# Tuning a nanobody against a bacterial isochorismatase-like protein

The target is a bacterial protein with an isochorismatase-like domain. The site in question is built mostly from loops, with a little help from strand and helix, and mixes acidic, hydrophobic and glycine residues.

Target sequence: MKVLVVDIQKGITNESLYNYREFMNNTSAIVSKARQNGVEVIYIQHDDGPGTGFSVGDNDFEIADYIAPYPSEKIFIKNKNSCFSNSDFINYVKDEDILIIIGLQTNFCIDATVRSAFERGYRVFVPNNANSTFDNDYMDRETTYRYYNEMMWQGRYAECISIEDTLKLIEQ

Starting nanobody (VHH): QVQLVETGGGLVQPGGSLRLSCTASGFTVSDYAMTWYRQAPGKQRELVAVIYKFEGARNYTDSVRGRFTISRDNTKNMVYLQMNSLKPEDTAVYYCNVYDTDSWGQGTQVTVSS

This is the structural model for those sequences.
């Protein structure tokens, strides 16, 4: 069992996110519980490439301070939506059965990663209010969040579970 | 030929709203990080807002967060800045640009005054 912290980076971690305070609290609680119970926490950062403002060397690329990795925790970098676009990450998790996926954004990298993990045979868990997104041109952030968590993923690609059930799962 | 044209500026009272538009030609706005900058008289040009290529993620300078919204319309190849709750301190020439470029257009003047 591993916890994947996807793209919680300074440039996109702000009060414009759906349910921002609850998101921060839930992601922090999941990471803390994982560390206490010997469940590995793996970080993924998205890199848009040099000169974009969202790349290695840019402040906005850095993992948000509130959830900063321990020095011993693995960090993978990707330049596509799915975490499974990184071959080193694929190899690192190949023997795992359960992935708990948290991070940003619901309708982009989280969706791509959830679907990819499911098709690769992982049992995928998506904790409540541990992914988030912004308003977009078609849907507001709440509608977008609920579309994916309550309709698209639940029972199709993932088990979308409460924060309490997530913490119980990590303790097992 | 790459071209960016800013429009929608004007005179507005404090607490008012304006929507700035940036019309792009010669490239696709969704392929780049797009920015709004502003320059007040006697000050250096400052970043106001960015919309990244990555997932349309958005960020703002602290003084405008919660009041301004950057967006883009990929079908019209346009970038917008919705400015609400305007303050006299927001008075500046506003520029649309591709992130990390040194080529600037004419901009559009925003004046917030009673």

Numbering runs sequentially along each chain and follows no antibody scheme. All structures and binding effects here come from computation, and none has been measured.

The starting binder works mainly through CDR2. Its Tyr52 lies against target Gly53, Phe54 and Asp60, and hydrogen-bonds to that aspartate. The binder's own Phe54 sits among target Asp7, His46, Asp48, Phe54 and Cys109, while its Glu55 reaches Gln105, Phe108 and Cys109. This design is our first running best.

## Y52I and E55D

Carrying Y52I and E55D, the binder is predicted to bind worse than the running best. No reliable pose emerges, so we can only reason from the old contacts. Isoleucine lacks the hydroxyl that binder Tyr52 offers target Asp60, and aspartate may be too short to reach target Gln105. Either could be responsible.

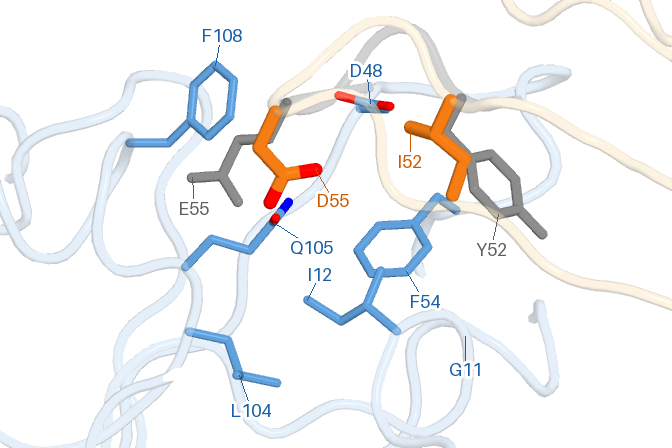
Y52I and E55D laid onto the earlier pose near target Ile12, Phe54 and Gln105, with old side chains gray, new ones orange and target residues blue. Each close-up shows one of several predicted models, with close polar atoms joined by dashes; the text follows the consensus of the predictions, so the two can differ.

## E55T

With E55T alone, the binder underperforms the running best in the prediction, and its placement is uncertain. Binder Glu55 lies close to the like charge of target Asp7, but it also hydrogen-bonds to Gln105 and the Cys109 backbone and rests on Phe108. Threonine removes the repulsion, yet probably cannot span those contacts.

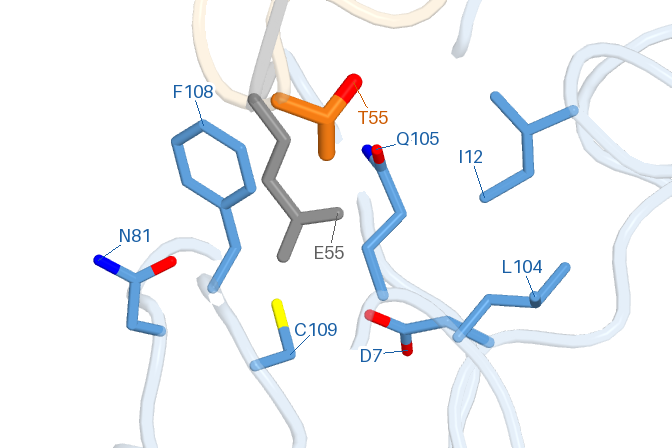
E55T with target Asp7, Gln105, Phe108 and Cys109.

## Y52R and F54S

When Y52R and F54S are introduced, predicted binding declines. There is no trustworthy pose to inspect. Arginine might pair with target Asp60, but serine gives up the ring that fills the space beside target His46 and Phe54. The effects cannot be separated here.

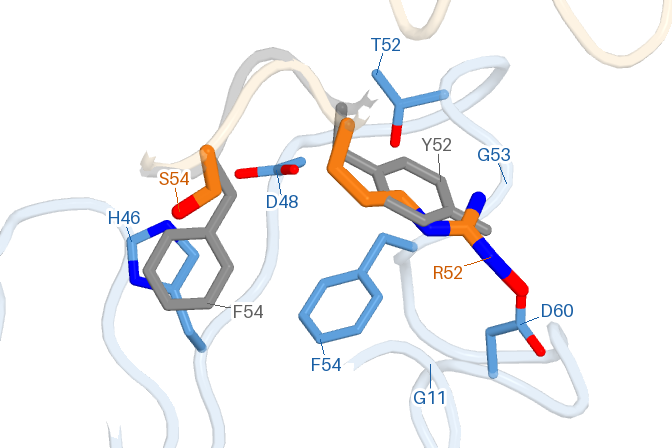
Y52R and F54S with target His46, Asp48, Phe54 and Asp60.

## E55F

Carrying E55F, the binder is expected to bind worse, and it settles into no clear pose. An aromatic ring could in principle suit target Phe108, but it cannot make glutamate's side-chain hydrogen bonds. Taken with threonine, this suggests that position 55 needs both reach and a polar tip.

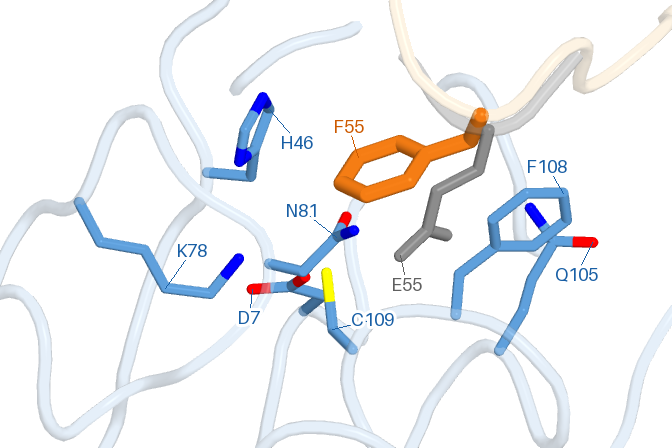
E55F with target Asp7, Gln105, Phe108 and Cys109.

## N59P

The N59P candidate is computed to underperform the running best. Binder Asn59, in CDR2, lies against target Gly11, and the proline cannot be placed with confidence. Proline restricts the backbone and removes its amide hydrogen, so it may distort the strand leaving the loop.

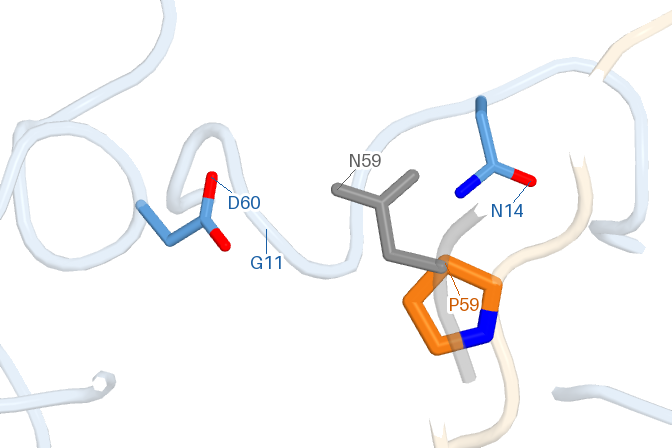
N59P with target Gly11, Asn14 and Asp60.

## Y52K

When Y52K goes in, modelled binding declines and the pose is unresolved. Lysine looks like a natural partner for target Asp60, but a thin, flexible chain is probably a poor substitute for a ring lying across target Gly53 and Phe54.

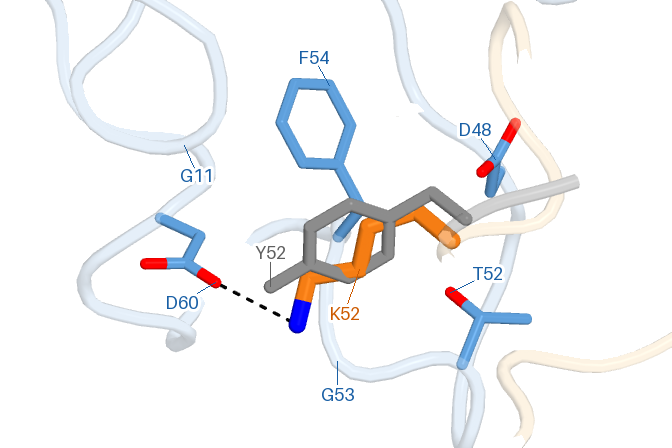
Y52K with target Gly53, Phe54 and Asp60.

## D100L

Carrying D100L, the binder is predicted to bind like the running best. Binder Asp100, in CDR3, only grazes target Gly51, and leucine merely brushes Gly53 and Asp58. Binder Tyr52 loses touch with target Gly53, and binder Tyr99 with target Thr52. The position seems too peripheral for a hydrophobic side chain to pay off, and Asp100 stays.

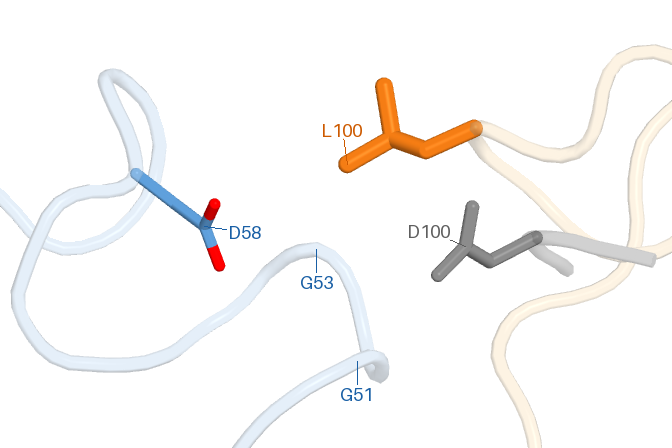
D100L with target Gly51, Gly53 and Asp58.

## R58V

The R58V candidate outperforms the running best in the prediction. Binder Arg58, in CDR2, hydrogen-bonds to the backbone of target Asp135. Valine instead rests against Phe134 and uses its own backbone to bond with Asn14.

The neighbours adjust too: binder Ala57 gains contact with target Phe134 and binder Asn59 with target Asn14, while binder Tyr52 leaves target Gly53. A compact hydrophobic residue apparently lets this stretch settle against the target. R58V joins the running best.

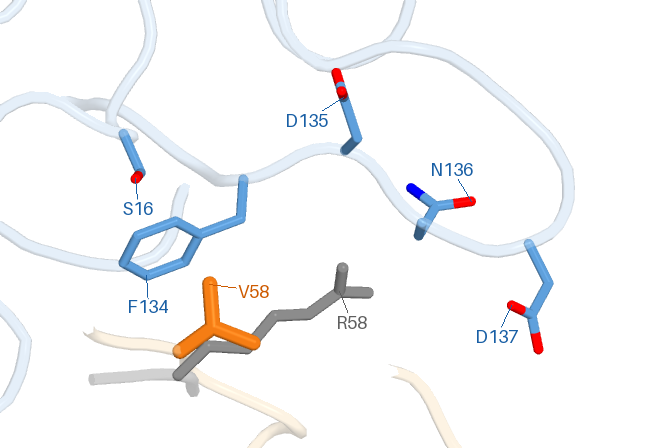
R58V with target Ser16, Phe134 and Asp135.

## Y52S

When Y52S is introduced, predicted binding declines sharply, leaving no dependable pose. In the running best, binder Tyr52 now covers target Gly11, Ile12, Phe54 and Asp60. Serine retains a hydroxyl, but probably has neither the length to deliver it to Asp60 nor the bulk to cover that surface.

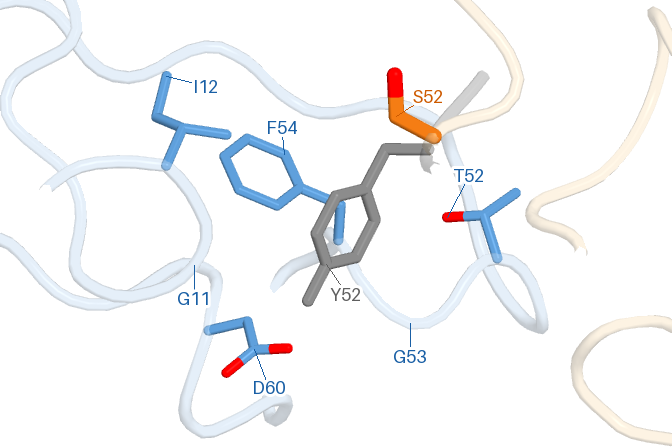
Y52S laid onto the earlier pose, with target Gly11, Ile12, Phe54 and Asp60.

## F54W

Carrying F54W, the binder is expected to bind worse, with an uncertain placement. Binder Phe54 is enclosed by target Asp7, Ile12, His46, Asp48, Phe54 and Cys109, and its backbone bonds to Asp48. I would infer that this pocket has little room for the larger indole.

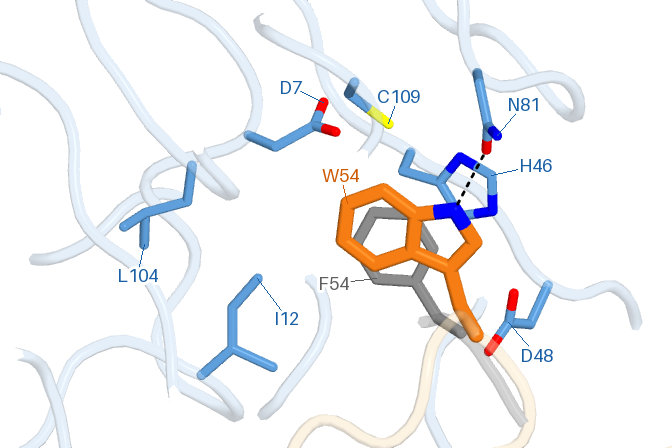
F54W with target Asp7, Ile12, His46, Asp48 and Cys109.

## F54Q and Y99T

With F54Q and Y99T together, the binder is computed to fall far below the running best. No convincing pose appears. Glutamine would put a polar amide where a hydrophobic ring sat, and threonine may lose the contact that binder Tyr99, in CDR3, makes with target Gly53. The pocket change is the more obvious suspect, but it is not isolated.

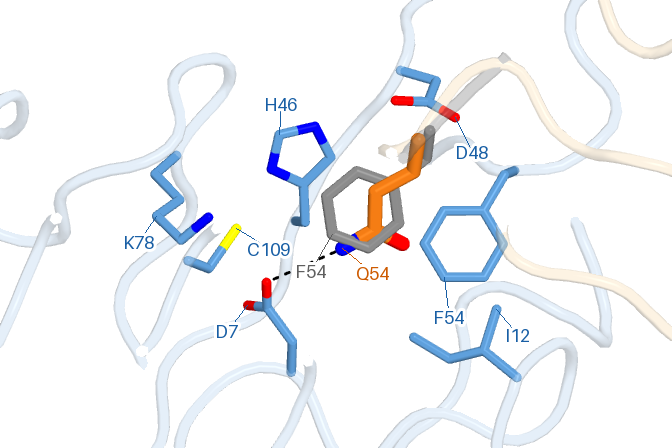
F54Q with target Asp7, Ile12, His46 and Phe54.

## Y52R

When Y52R goes in by itself, modelled binding drops steeply and the pose is again unclear. Like lysine, arginine offers target Asp60 a complementary charge. That apparently cannot replace the fit of tyrosine against target Gly11, Ile12 and Phe54.

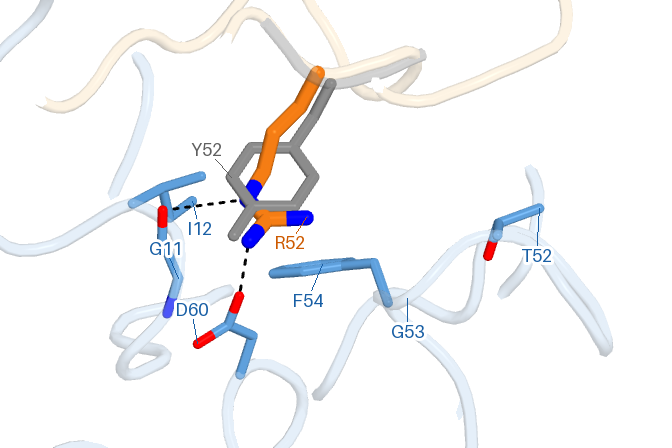
Y52R with target Gly11, Ile12, Phe54 and Asp60.

## E55Y and V58W

Carrying E55Y and V58W, the binder is predicted to bind far worse, and it cannot be positioned reliably. Tyrosine is unlikely to reproduce glutamate's hydrogen bonds to target Gln105 and Cys109, and tryptophan may crowd Phe134 where valine fits. Since E55F was already unfavorable, we cannot assume the tryptophan is to blame.

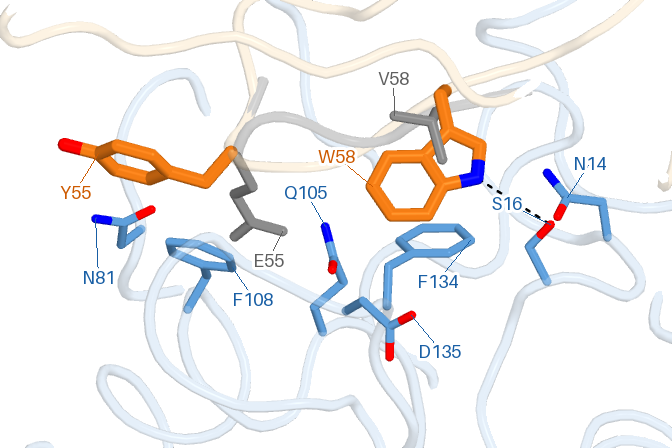
E55Y and V58W with target Asn14, Gln105, Phe108 and Phe134.

## Y99K

The Y99K candidate is predicted to outperform the running best. Binder Tyr99 simply leans on target Gly53, whereas lysine forms a salt bridge with Asp60. Binder Ala33 also gains a backbone-to-backbone hydrogen bond with target Thr52, and binder Tyr52 gains a bond to the target Gly11 backbone.

Binder Asp100 ends up near target Asp58, a possible repulsion. Still, this looks like a good place for a positive charge, since it engages Asp60 while leaving Tyr52 in place. Y99K is carried forward.

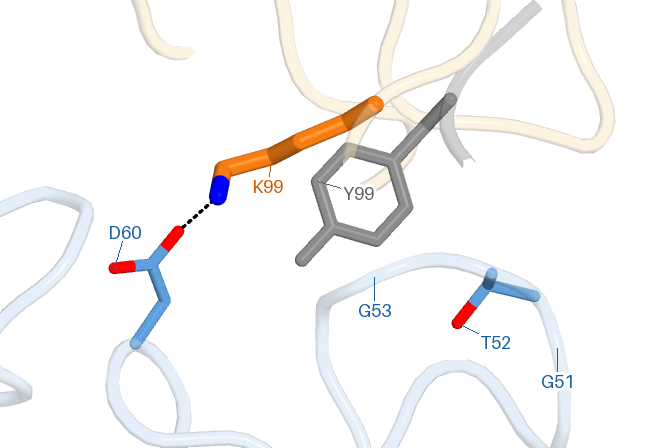
Y99K with target Thr52, Gly53 and Asp60.

## Y52K alongside Lys99

When Y52K is introduced into this running best, predicted binding declines sharply. This time there is a pose to read. Binder Lys52 forms a salt bridge with target Asp60 and keeps the bond to the Gly11 backbone, but the ring's packing against Gly11, Ile12 and Phe54 is gone.

Binder Lys53 and Phe54 lose their hydrogen bonds to target Asp48, and binder Ala33 loses its bond to target Thr52. New contacts, from binder Phe54 to target Asp48 and binder Asn59 to target Ser16, do not make up for it. The tyrosine seems to seat the whole loop.

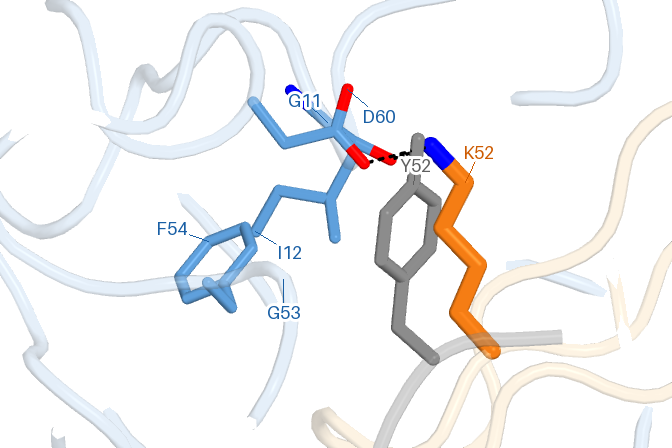
Y52K with target Gly11, Ile12, Phe54 and Asp60.

## Y32T and F54M

Carrying Y32T and F54M, the binder is expected to bind better than the running best. In CDR1, Tyr32 only skims target Gly51 and Thr52, while threonine hydrogen-bonds to the Gly51 backbone. Binder Met54 retains the contacts with target Asp7, Ile12, His46 and Phe54, along with the backbone bond to Asp48, but no longer touches Cys109. Binder Glu55 stops packing against target Gln105, though it still bonds to it.

The gain could come from the new hydrogen bond, from a flexible hydrophobic chain fitting the pocket more easily, or from both. The pair enters the running best.

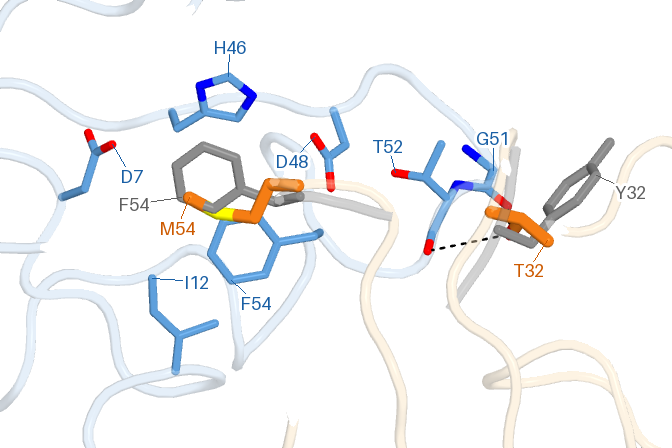
Y32T and F54M with target Ile12, His46, Asp48, Gly51 and Thr52.

## Y52F and E55T

With Y52F and E55T, the binder badly underperforms the running best in the prediction and has no credible pose. Phenylalanine keeps the ring but drops the hydroxyl available to target Gly11 and Asp60. Threonine probably forfeits the bonds to target Gln105 and Cys109. Because E55T was unfavorable alone, this does not tell us what the hydroxyl is worth.

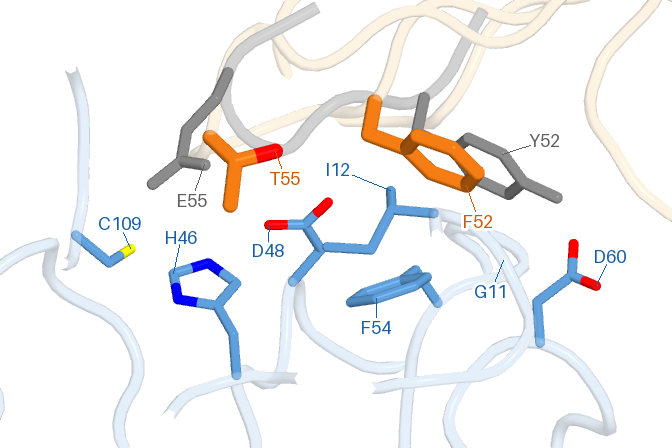
Y52F and E55T with target Gly11, Phe54, Asp60 and Cys109.

## N59D

When N59D is introduced, computed binding falls steeply. Aspartate lies against target Asn14 just as asparagine does, and the only contact lost is the distant bond from binder Thr32 to the target Gly51 backbone. The contacts do not explain so large an effect, though extra negative charge may be unwelcome at an acidic site.

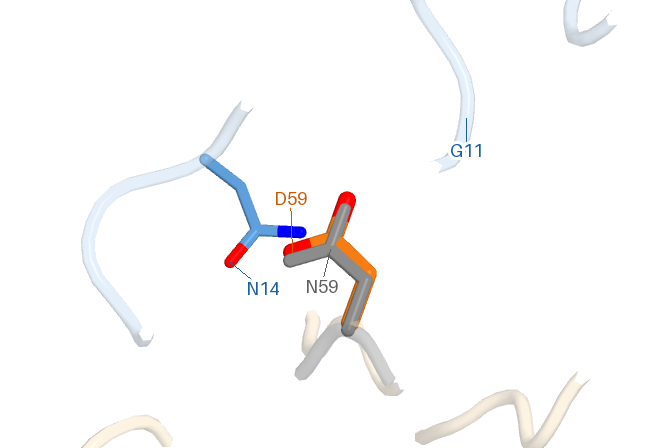
N59D with target Gly11 and Asn14.

## The final design

The best design overall carries Y32T, F54M, R58V and Y99K. It is predicted to bind far better than the starting nanobody, although confidence in its interface is only moderate.

Final sequence: QVQLVETGGGLVQPGGSLRLSCTASGFTVSDTAMTWYRQAPGKQRELVAVIYKMEGAVNYTDSVRGRFTISRDNTKNMVYLQMNSLKPEDTAVYYCNVKDTDSWGQGTQVTVSS

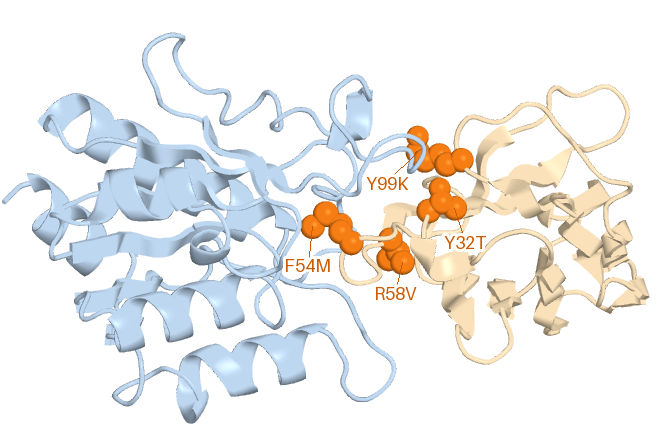
The final complex, with the target pale blue, the binder pale orange and side chains that differ from the start as orange spheres.

## What this target wants from a binder

The predictions favor an interface built on CDR2. They prefer tyrosine at binder position 52, covering target Gly11, Ile12 and Phe54 while bonding to Asp60. Position 54 suits a moderately sized hydrophobic side chain, methionine or phenylalanine, in the pocket by target His46. Position 55 favors glutamate, which reaches target Gln105 and the Cys109 backbone despite nearby Asp7.

Around that core, the predictions favor a compact hydrophobic residue at 58 against target Phe134, asparagine at 59 beside target Asn14, and lysine at 99 to meet target Asp60. Threonine at 32 bonds to the target backbone, though its benefit is seen only together with Met54. Position 100 accepts aspartate or leucine about equally.

They argue against small or positively charged residues at 52, tryptophan at 54, short or aromatic residues at 55, and proline or aspartate at 59. Polar residues at 54 also fare poorly, though only in paired mutations. On this acidic surface, a salt bridge is predicted to help when it adds to the core packing, and to hurt when it replaces it.